The binder covers a mostly helical surface of a lysozyme inhibitor LprI family protein from Enterobacteriaceae. Exposed tryptophan and isoleucine side chains lie among polar and charged ones, with a short loop at one edge.

Target sequence: MTSPPPDEEYRIADTKLNDIWKKLPFEKRKFLIPSQRKWIKKQAICNQDMQCLIDMTNKRIIELESENEK

The binder is a nanobody, numbered sequentially along its chain.

Starting sequence: QVQLQESGGGLVQAGGSLRLSCAASGTISTIELAGWYRQAPGKEREFVATIDLEDDTNYADSVKGRFTISRDNAKNTVYLQMNSLKPEDTAVYYCAVTLTIVSAGYYWGQGTQVTVSS

Predicted complex (target, then binder):
């Protein structure tokens, strides 16, 4: 069910974040779980605001890409 | 898919209490985050409370000290205990859940009406 209208930019960002997460080595995912849980709580206050969701997701993508390169 | 059913709304006098329940059913692996939101007529939906898998909670300032969110993992049910209700709390209350920590995709309930009379 889609409560907010779809936004192509958000869907692209969301797909990319999920791909990065799936490709992380197991040990890095395990280490990052606490920060990812903090991240998901921040997005909960976006409450259907697409720009808020896009911005948060793009920022997290950058953070996770940096961790994967270490 | 996940279905959410809210219950527990109704009419109550100011100063009273209500307990809302949100039962989740369907294909559920883990509820990573659950929350309550509310919308009064003519206003935007606003955040009320969230609870995560570790029972860490967060509340809007307007409800701190009066409302308590909790969950029962065995029943896939989320609760909102509302005490010291004010007419300003009148709204349709929605529960929402996410099953993942990597996506903003929420499943939403249909809402339950809470009306607080003076």
């Amino acid at each position: 069910m889609t409560s907010p209208p779809p936004d192509e930019e958000y869907r692209i960002a969301d797909t990319k974040l999920n791909d990065i997460w799936k490709k992380l080595p197991f040990e890095k995912r395990k280490f990052l779980i606490p920060s990812q849980r903090k991240w998901i709580k921040k997005q909960a206050i976006c409450n259907q605001d697409m720009q808020c969701l896009i911005d948060m997701t793009n920022k997290r993508i950058i953070e996770l890409e940096s961790e994967n390169e270490k | 898919q996940v279905q959410l059913q809210e219950s527990g709304g109704g009419l109550v006098q100011a100063g009273g209490s209500l307990r809302l329940s949100c039962a989740a059913s369907g294909t559920i692996s883990t509820i990573e985050l659950a929350g309550w939101y509310r919308q009064a007529p003519g206003k935007e939906r606003e955040f009320v409370a969230t609870i995560d898998l570790e029972d860490d909670t967060n509340y809007a300032d307007s409800v701190k000290g009066r409302f308590t969110i909790s969950r029962d993992n065995a029943k896939n049910t989320v609760y909102l205990q509302m005490n010291s209700l004010k007419p300003e709390d009148t709204a349709v209350y929605y529960c929402a859940v996410t099953l993942t920590i990597v996506s903003a995709g929420y499943y939403w309930g249909q809402g339950t009406q809470v009306t607080v009379s003076s």

All structures are computed, and each change in binding reflects a model's assessment of the interface rather than a measurement.

At the start, the binder's CDR3 runs from I101 and V102, beside the target's W21 and Q36, through S103 and A104, which hydrogen-bond to the target's D14 and Y10, to Y106 at the target's Q43. The binder's E32 and E54 form salt bridges with the target's R37, as D52 and D56 do with its K41. Every substitution is in the binder and is judged against the parent sequence, the best design up to that point.

## Design 1

Together, A34M in CDR1, D55G in CDR2 and Y106Q in CDR3 are expected to help. Tyrosine 106 hydrogen-bonds to the target's Q43 and rests on A44, whereas the more flexible glutamine lies against Q43 and hydrogen-bonds to Q48. Binder positions 34 and 55 make no lasting contact before or after. Reaching the target's loop may explain the gain, but no substitution is tested alone. All three enter the parent sequence.

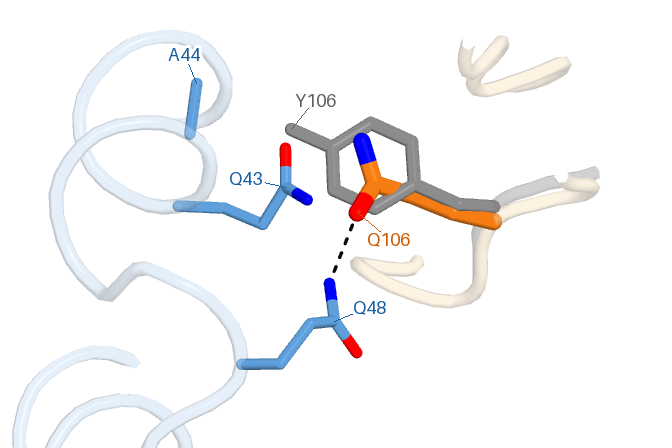
Y106Q near the target's Q43, A44 and Q48, with the old side chain gray, the new one orange and target residues blue. Only one of the repeated predictions is pictured each time, with dashes for its possible hydrogen bonds; some don't hold up in repeat predictions, and the text doesn't count them.

## Design 2

With D56V, V102H and S103G, the nanobody is far less likely to bind, by the model, and cannot be placed reliably. Valine cannot keep the salt bridge to the target's K41, histidine puts a polar ring beside its W21, and glycine lacks the hydroxyl that bonds to its D14. Any of these could contribute, and the parent sequence stands.

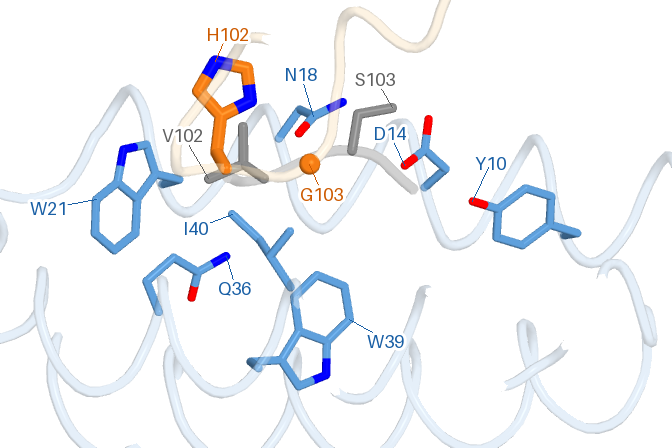
V102H and S103G among the target's D14, N18, W21 and Q36.

## Design 3

D56Y, I101P and G105S are predicted to destabilize the complex severely, leaving its arrangement uncertain. The binder's I101 normally sits against the target's W21, I33 and Q36 and makes a backbone hydrogen bond to Q36. Proline constrains the loop and has no backbone NH, while tyrosine 56 gives up the charge facing the target's K41. The effects cannot be separated, and none of the substitutions is kept.

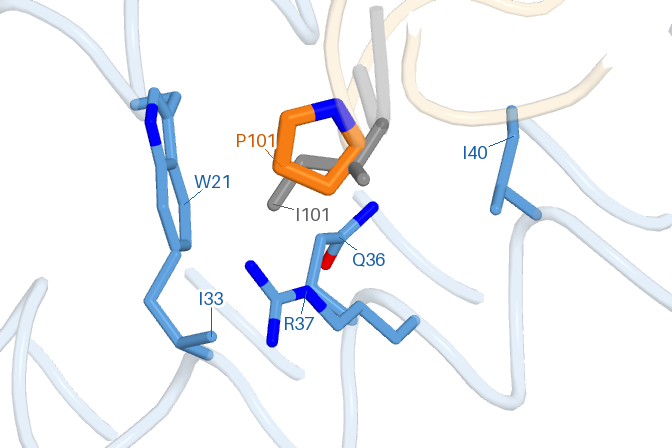
I101P beside the target's W21, I33, Q36 and R37.

## Design 4

The combination of N58M, T100F and I101N is computed to be highly unfavorable and is dropped. No dependable complex emerges. Asparagine 101 would bring a polar amide to the target's hydrophobic W21 and I33, and phenylalanine 100 could crowd a spot where threonine only grazes the target's I40. The binder's N58 has no regular contact to lose.

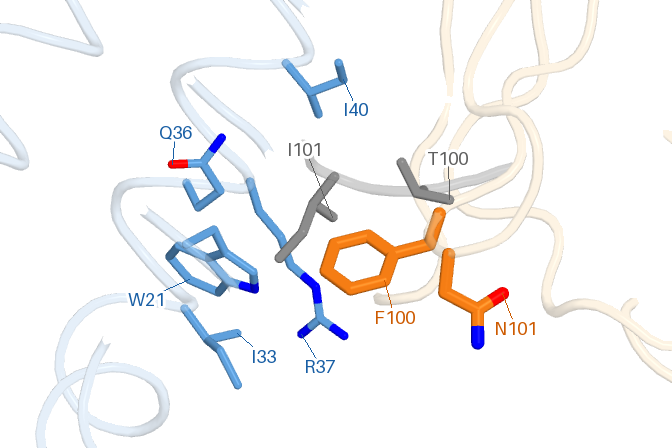
I101N and T100F near the target's W21, I33, Q36 and I40, with the variant laid onto the earlier design's pose.

## Design 5

T98I, G105T and Q106R, all in CDR3, are predicted to stabilize the complex. Isoleucine 98 keeps the contact with the target's I40 and extends it to Q43. Threonine 105 hydrogen-bonds through backbone and side chain to the target's Y10, which glycine only brushes. Arginine 106 trades the bond to the target's Q48 for bonds to the Q43 side chain and the backbone of Q43 and N47, a natural role for a long hydrogen-bond donor. The credit is shared, and this becomes the parent sequence.

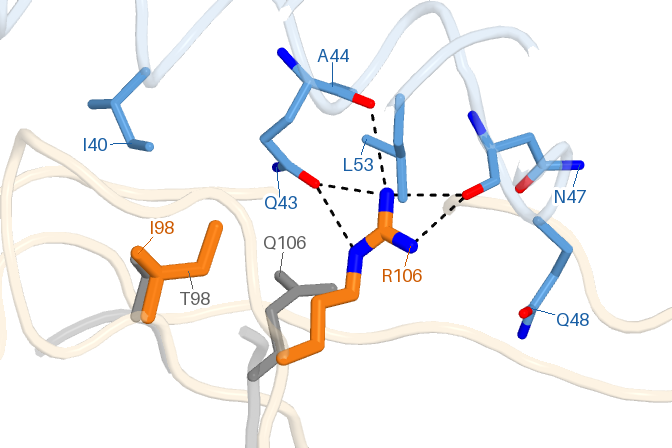
Q106R and T98I with the target's I40, Q43, A44 and N47.

## Design 6

N58T in CDR2 is expected to make little difference. Asparagine only skims the target's A44, and threonine makes no lasting contact, although the binder's Y37 gains one with the target's N47. Position 58 appears peripheral, and the parent sequence keeps asparagine.

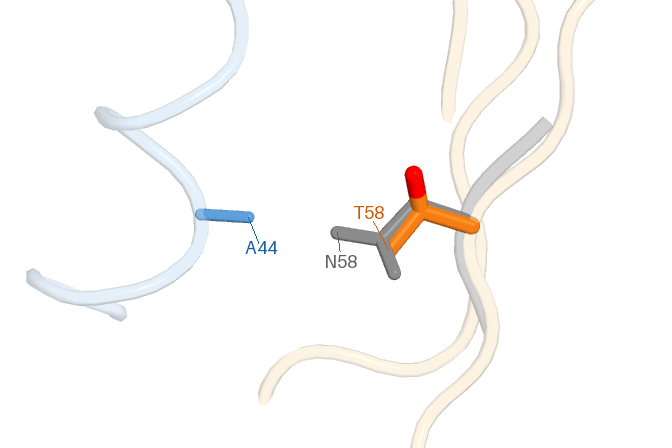
N58T beside the target's A44.

## Design 7

L33T, V102T and S103H are expected to hurt badly, and the model finds no convincing placement. The threonines add polarity where the binder's L33 leans on the target's Q43 and its V102 on N18, W21 and Q36. Histidine also replaces the small serine facing the target's D14. Lost hydrophobic contact and crowding are both plausible, and the design is set aside.

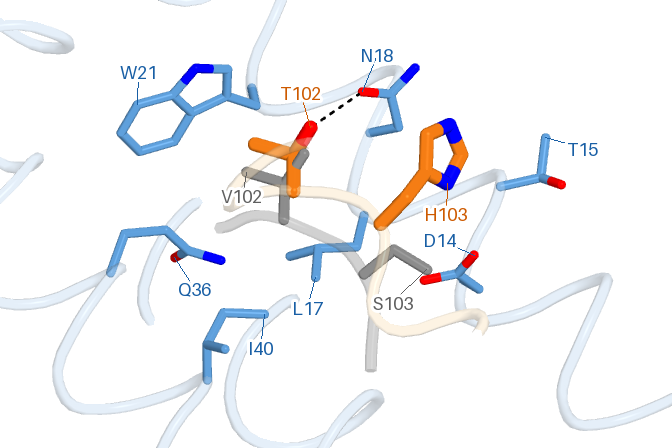
V102T and S103H near the target's D14, N18, W21 and Q36.

## Design 8

S103Y alone makes the nanobody much less likely to bind, by the model. Serine hydrogen-bonds to the target's D14, but tyrosine instead bonds to and lies against N18. The binder's A104 picks up contacts with the target's D14 and W39, while its V102 loses the backbone bond to N18 and its F47 leaves A44. The large ring seems to shift the binder's seating, and serine stays.

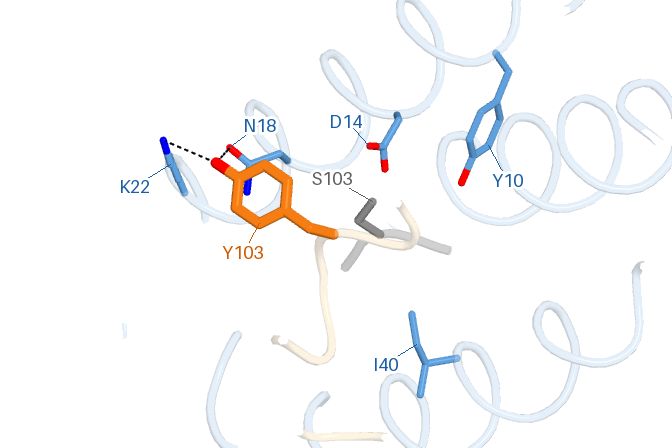
S103Y with the target's Y10, D14 and N18.

## Design 9

T105F is computed to be unfavorable. Phenylalanine keeps the backbone hydrogen bond to the target's Y10 and settles against that residue, but cannot make threonine's side-chain bond. The binder's I101 also loses touch with the target's R37. Aromatic contact apparently falls short of replacing the hydroxyl, so the parent sequence is unchanged.

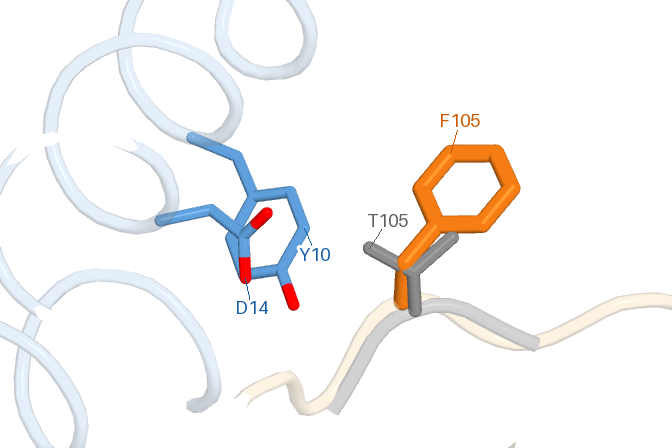
T105F next to the target's Y10 and D14.

## Design 10

L33A, S103G and R106S together are predicted to destabilize the complex greatly, with no trustworthy structure resulting. Each trims a side chain that touches the target: leucine at Q43, serine at D14, and arginine at Q43 and N47. The smaller residues probably cannot maintain these contacts, and none is carried forward.

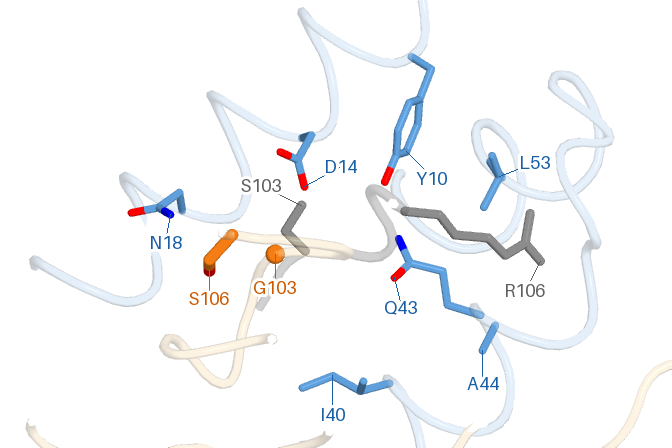
S103G and R106S with the target's D14, Q43 and A44.

## Design 11

T105V is expected to hurt considerably and is discarded. Valine has nearly threonine's shape, with a methyl in place of the hydroxyl, yet it loses even the backbone bond to the target's Y10. The binder's I98 and R106 also lose contacts with the target's Q43. The hydroxyl likely helps position this stretch of CDR3, while phenylalanine's ring contact may have partly compensated for its absence.

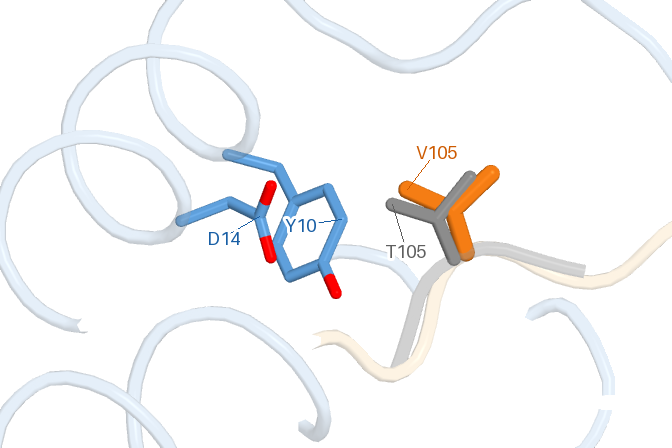
T105V beside the target's Y10 and D14.

## Design 12

A nanobody carrying E32T, I98L and T100L is far less likely to bind, by the model, and its position is unresolved. The design removes the charge facing the target's R37, changes the branching of the side chain against I40 and Q43, and adds bulk at binder position 100. No single cause can be assigned, and the parent sequence holds.

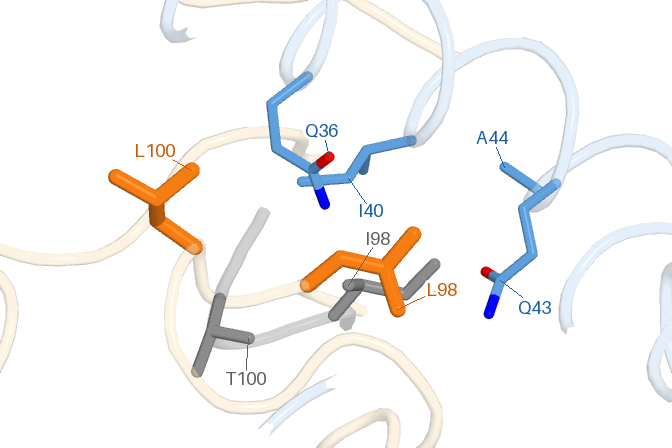
I98L and T100L near the target's Q36, I40 and Q43.

## Design 13

I98V, T105R and R106M are computed to be strongly unfavorable. The shorter valine still meets the target's I40 but no longer Q43, and arginine 105 keeps only the backbone bond to its Y10. Methionine 106 lacks arginine's donor groups and disengages from the target. These losses probably add up, and the design is not kept.

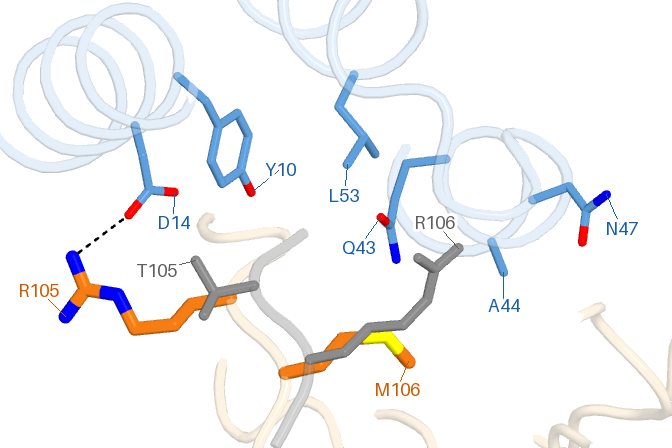
R106M and T105R with the target's Y10, D14, Q43 and N47.

## Design 14

L53F, I98L and T105H are expected to hurt greatly, and the model cannot settle on a complex. The binder's L53 has no regular target contact, so suspicion falls more on reshaping position 98 against the target's I40 and Q43, and on replacing the threonine at its Y10. That remains an inference, and the parent sequence is retained.

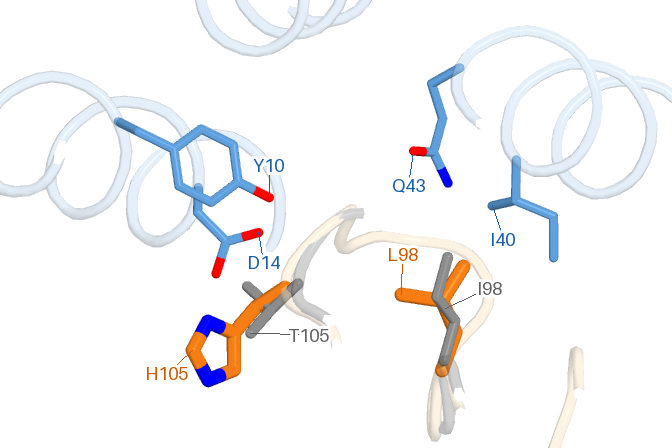
T105H and I98L near the target's Y10, I40 and Q43.

## Design 15

Combining L33F, L53D and S103M is predicted to destabilize the complex sharply, leaving no reliable structure to inspect. Methionine cannot reproduce serine's hydrogen bond to the target's D14, and phenylalanine may fit poorly against its Q43. The new charge at binder position 53 has an unknown effect. All three are dropped.

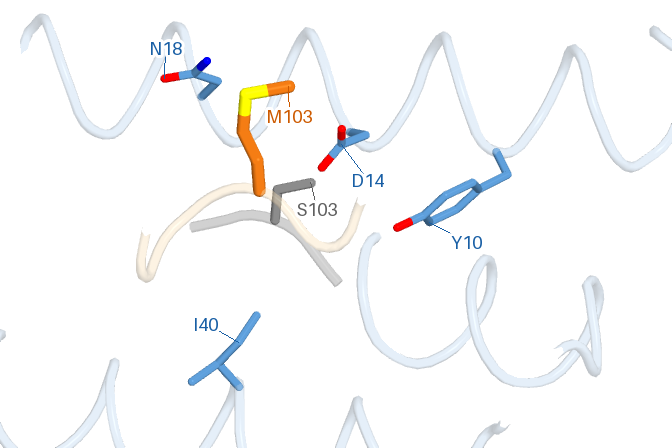
S103M among the target's Y10, D14, N18 and I40.

## Design 16

T100S in CDR3 is computed to be favorable. Both threonine and serine only graze the target's I40. Elsewhere, the binder's Y37 gains contact with the target's N47, and its E32 loses the salt bridge to R37. The contacts do not explain the gain, though removing a methyl group may let the loop settle more easily. S100 joins the parent sequence.

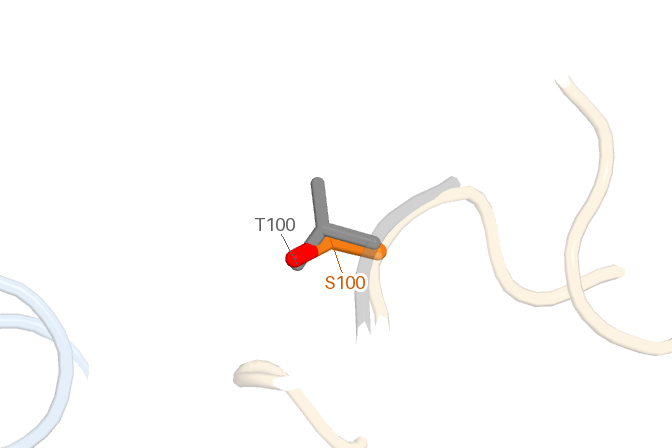
T100S, with no target residue close enough to be drawn.

## Design 17

S100T, I101T and T105R leave the nanobody much less likely to bind, by the model. Threonine 101 keeps the backbone bond to the target's Q36 but loses isoleucine's close fit against I33, Q36 and R37. Arginine 105 again bonds to the target's Y10 only through its backbone, and S100T reverses the previous gain. The binder's E32 recovers its salt bridge without rescuing the design, which is set aside.

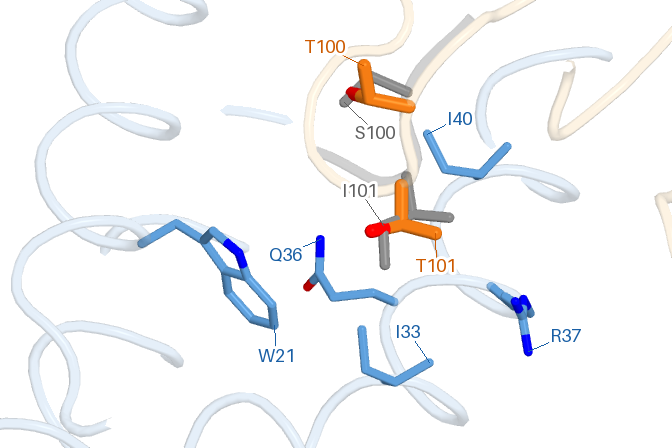
I101T and S100T beside the target's I33, Q36, R37 and I40.

## Design 18

On its own, S103G is expected to hurt substantially. The hydrogen bond to the target's D14 disappears, leaving only faint contact with D14, W39 and I40. Framework contacts also rearrange, with the binder's F47 leaving the target's A44 and N47. Since both glycine and tyrosine fare poorly, the site seems to need a small side chain with a hydroxyl. Serine remains.

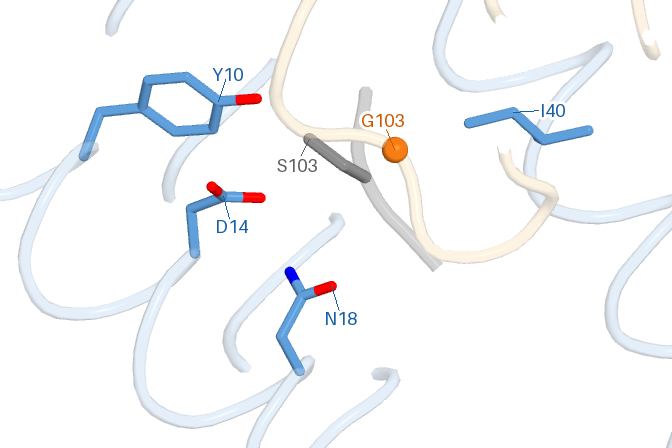
S103G with the target's Y10, D14, N18 and I40.

## Design 19

D52E in CDR2 is predicted to destabilize the complex markedly. Glutamate has the same charge as aspartate and still lies against the target's K41, but the salt bridge is lost. Its extra methylene probably misplaces the carboxylate. New contacts from the binder's E32 to the target's R37, and from W108 to Q48, do not compensate, so aspartate stays.

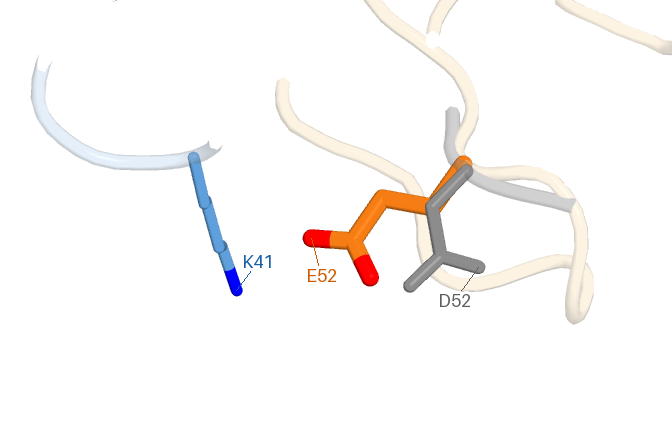
D52E beside the target's K41.

## What the predictions favor

Design 16 is the best overall, with a confidently modelled interface and a large predicted improvement over the start. It carries A34M, D55G, T98I, T100S, G105T and Y106R.

Final sequence: QVQLQESGGGLVQAGGSLRLSCAASGTISTIELMGWYRQAPGKEREFVATIDLEGDTNYADSVKGRFTISRDNAKNTVYLQMNSLKPEDTAVYYCAVILSIVSATRYWGQGTQVTVSS

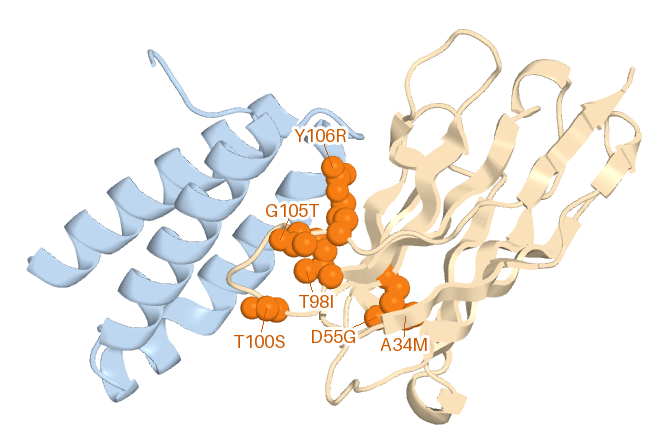
The final complex, with the target pale blue, the binder pale orange and side chains that differ from the start as orange spheres.

The predictions favor a CDR3 that pairs small polar side chains with hydrophobic ones. Single substitutions give the firmest support to serine 103 facing the target's D14 and threonine 105 facing its Y10, and they favor serine over threonine at binder position 100. Evidence from combined substitutions is less specific. It supports the binder's I101 and V102 against the target's W21, I33, Q36 and R37, its I98 against I40 and Q43, and a long donor such as R106 reaching Q43 and the N47 backbone.

Outside CDR3, the model favors acidic residues opposite the target's basic ones: the binder's D52 and D56 at K41, and E54 at R37. Length matters at position 52, whereas the E32 salt bridge appears dispensable. The binder's L33 rests on the target's K41 and Q43, and framework residues Y37, R45 and F47 cover the edge from Q43 to Q48.

The predictions argue against removing or enlarging the side chain at binder position 103, replacing the hydroxyl at 105, or lengthening the acid at 52. With less certainty, they also discourage polar residues or proline at 101, polar residues at 102, and bulk at 100.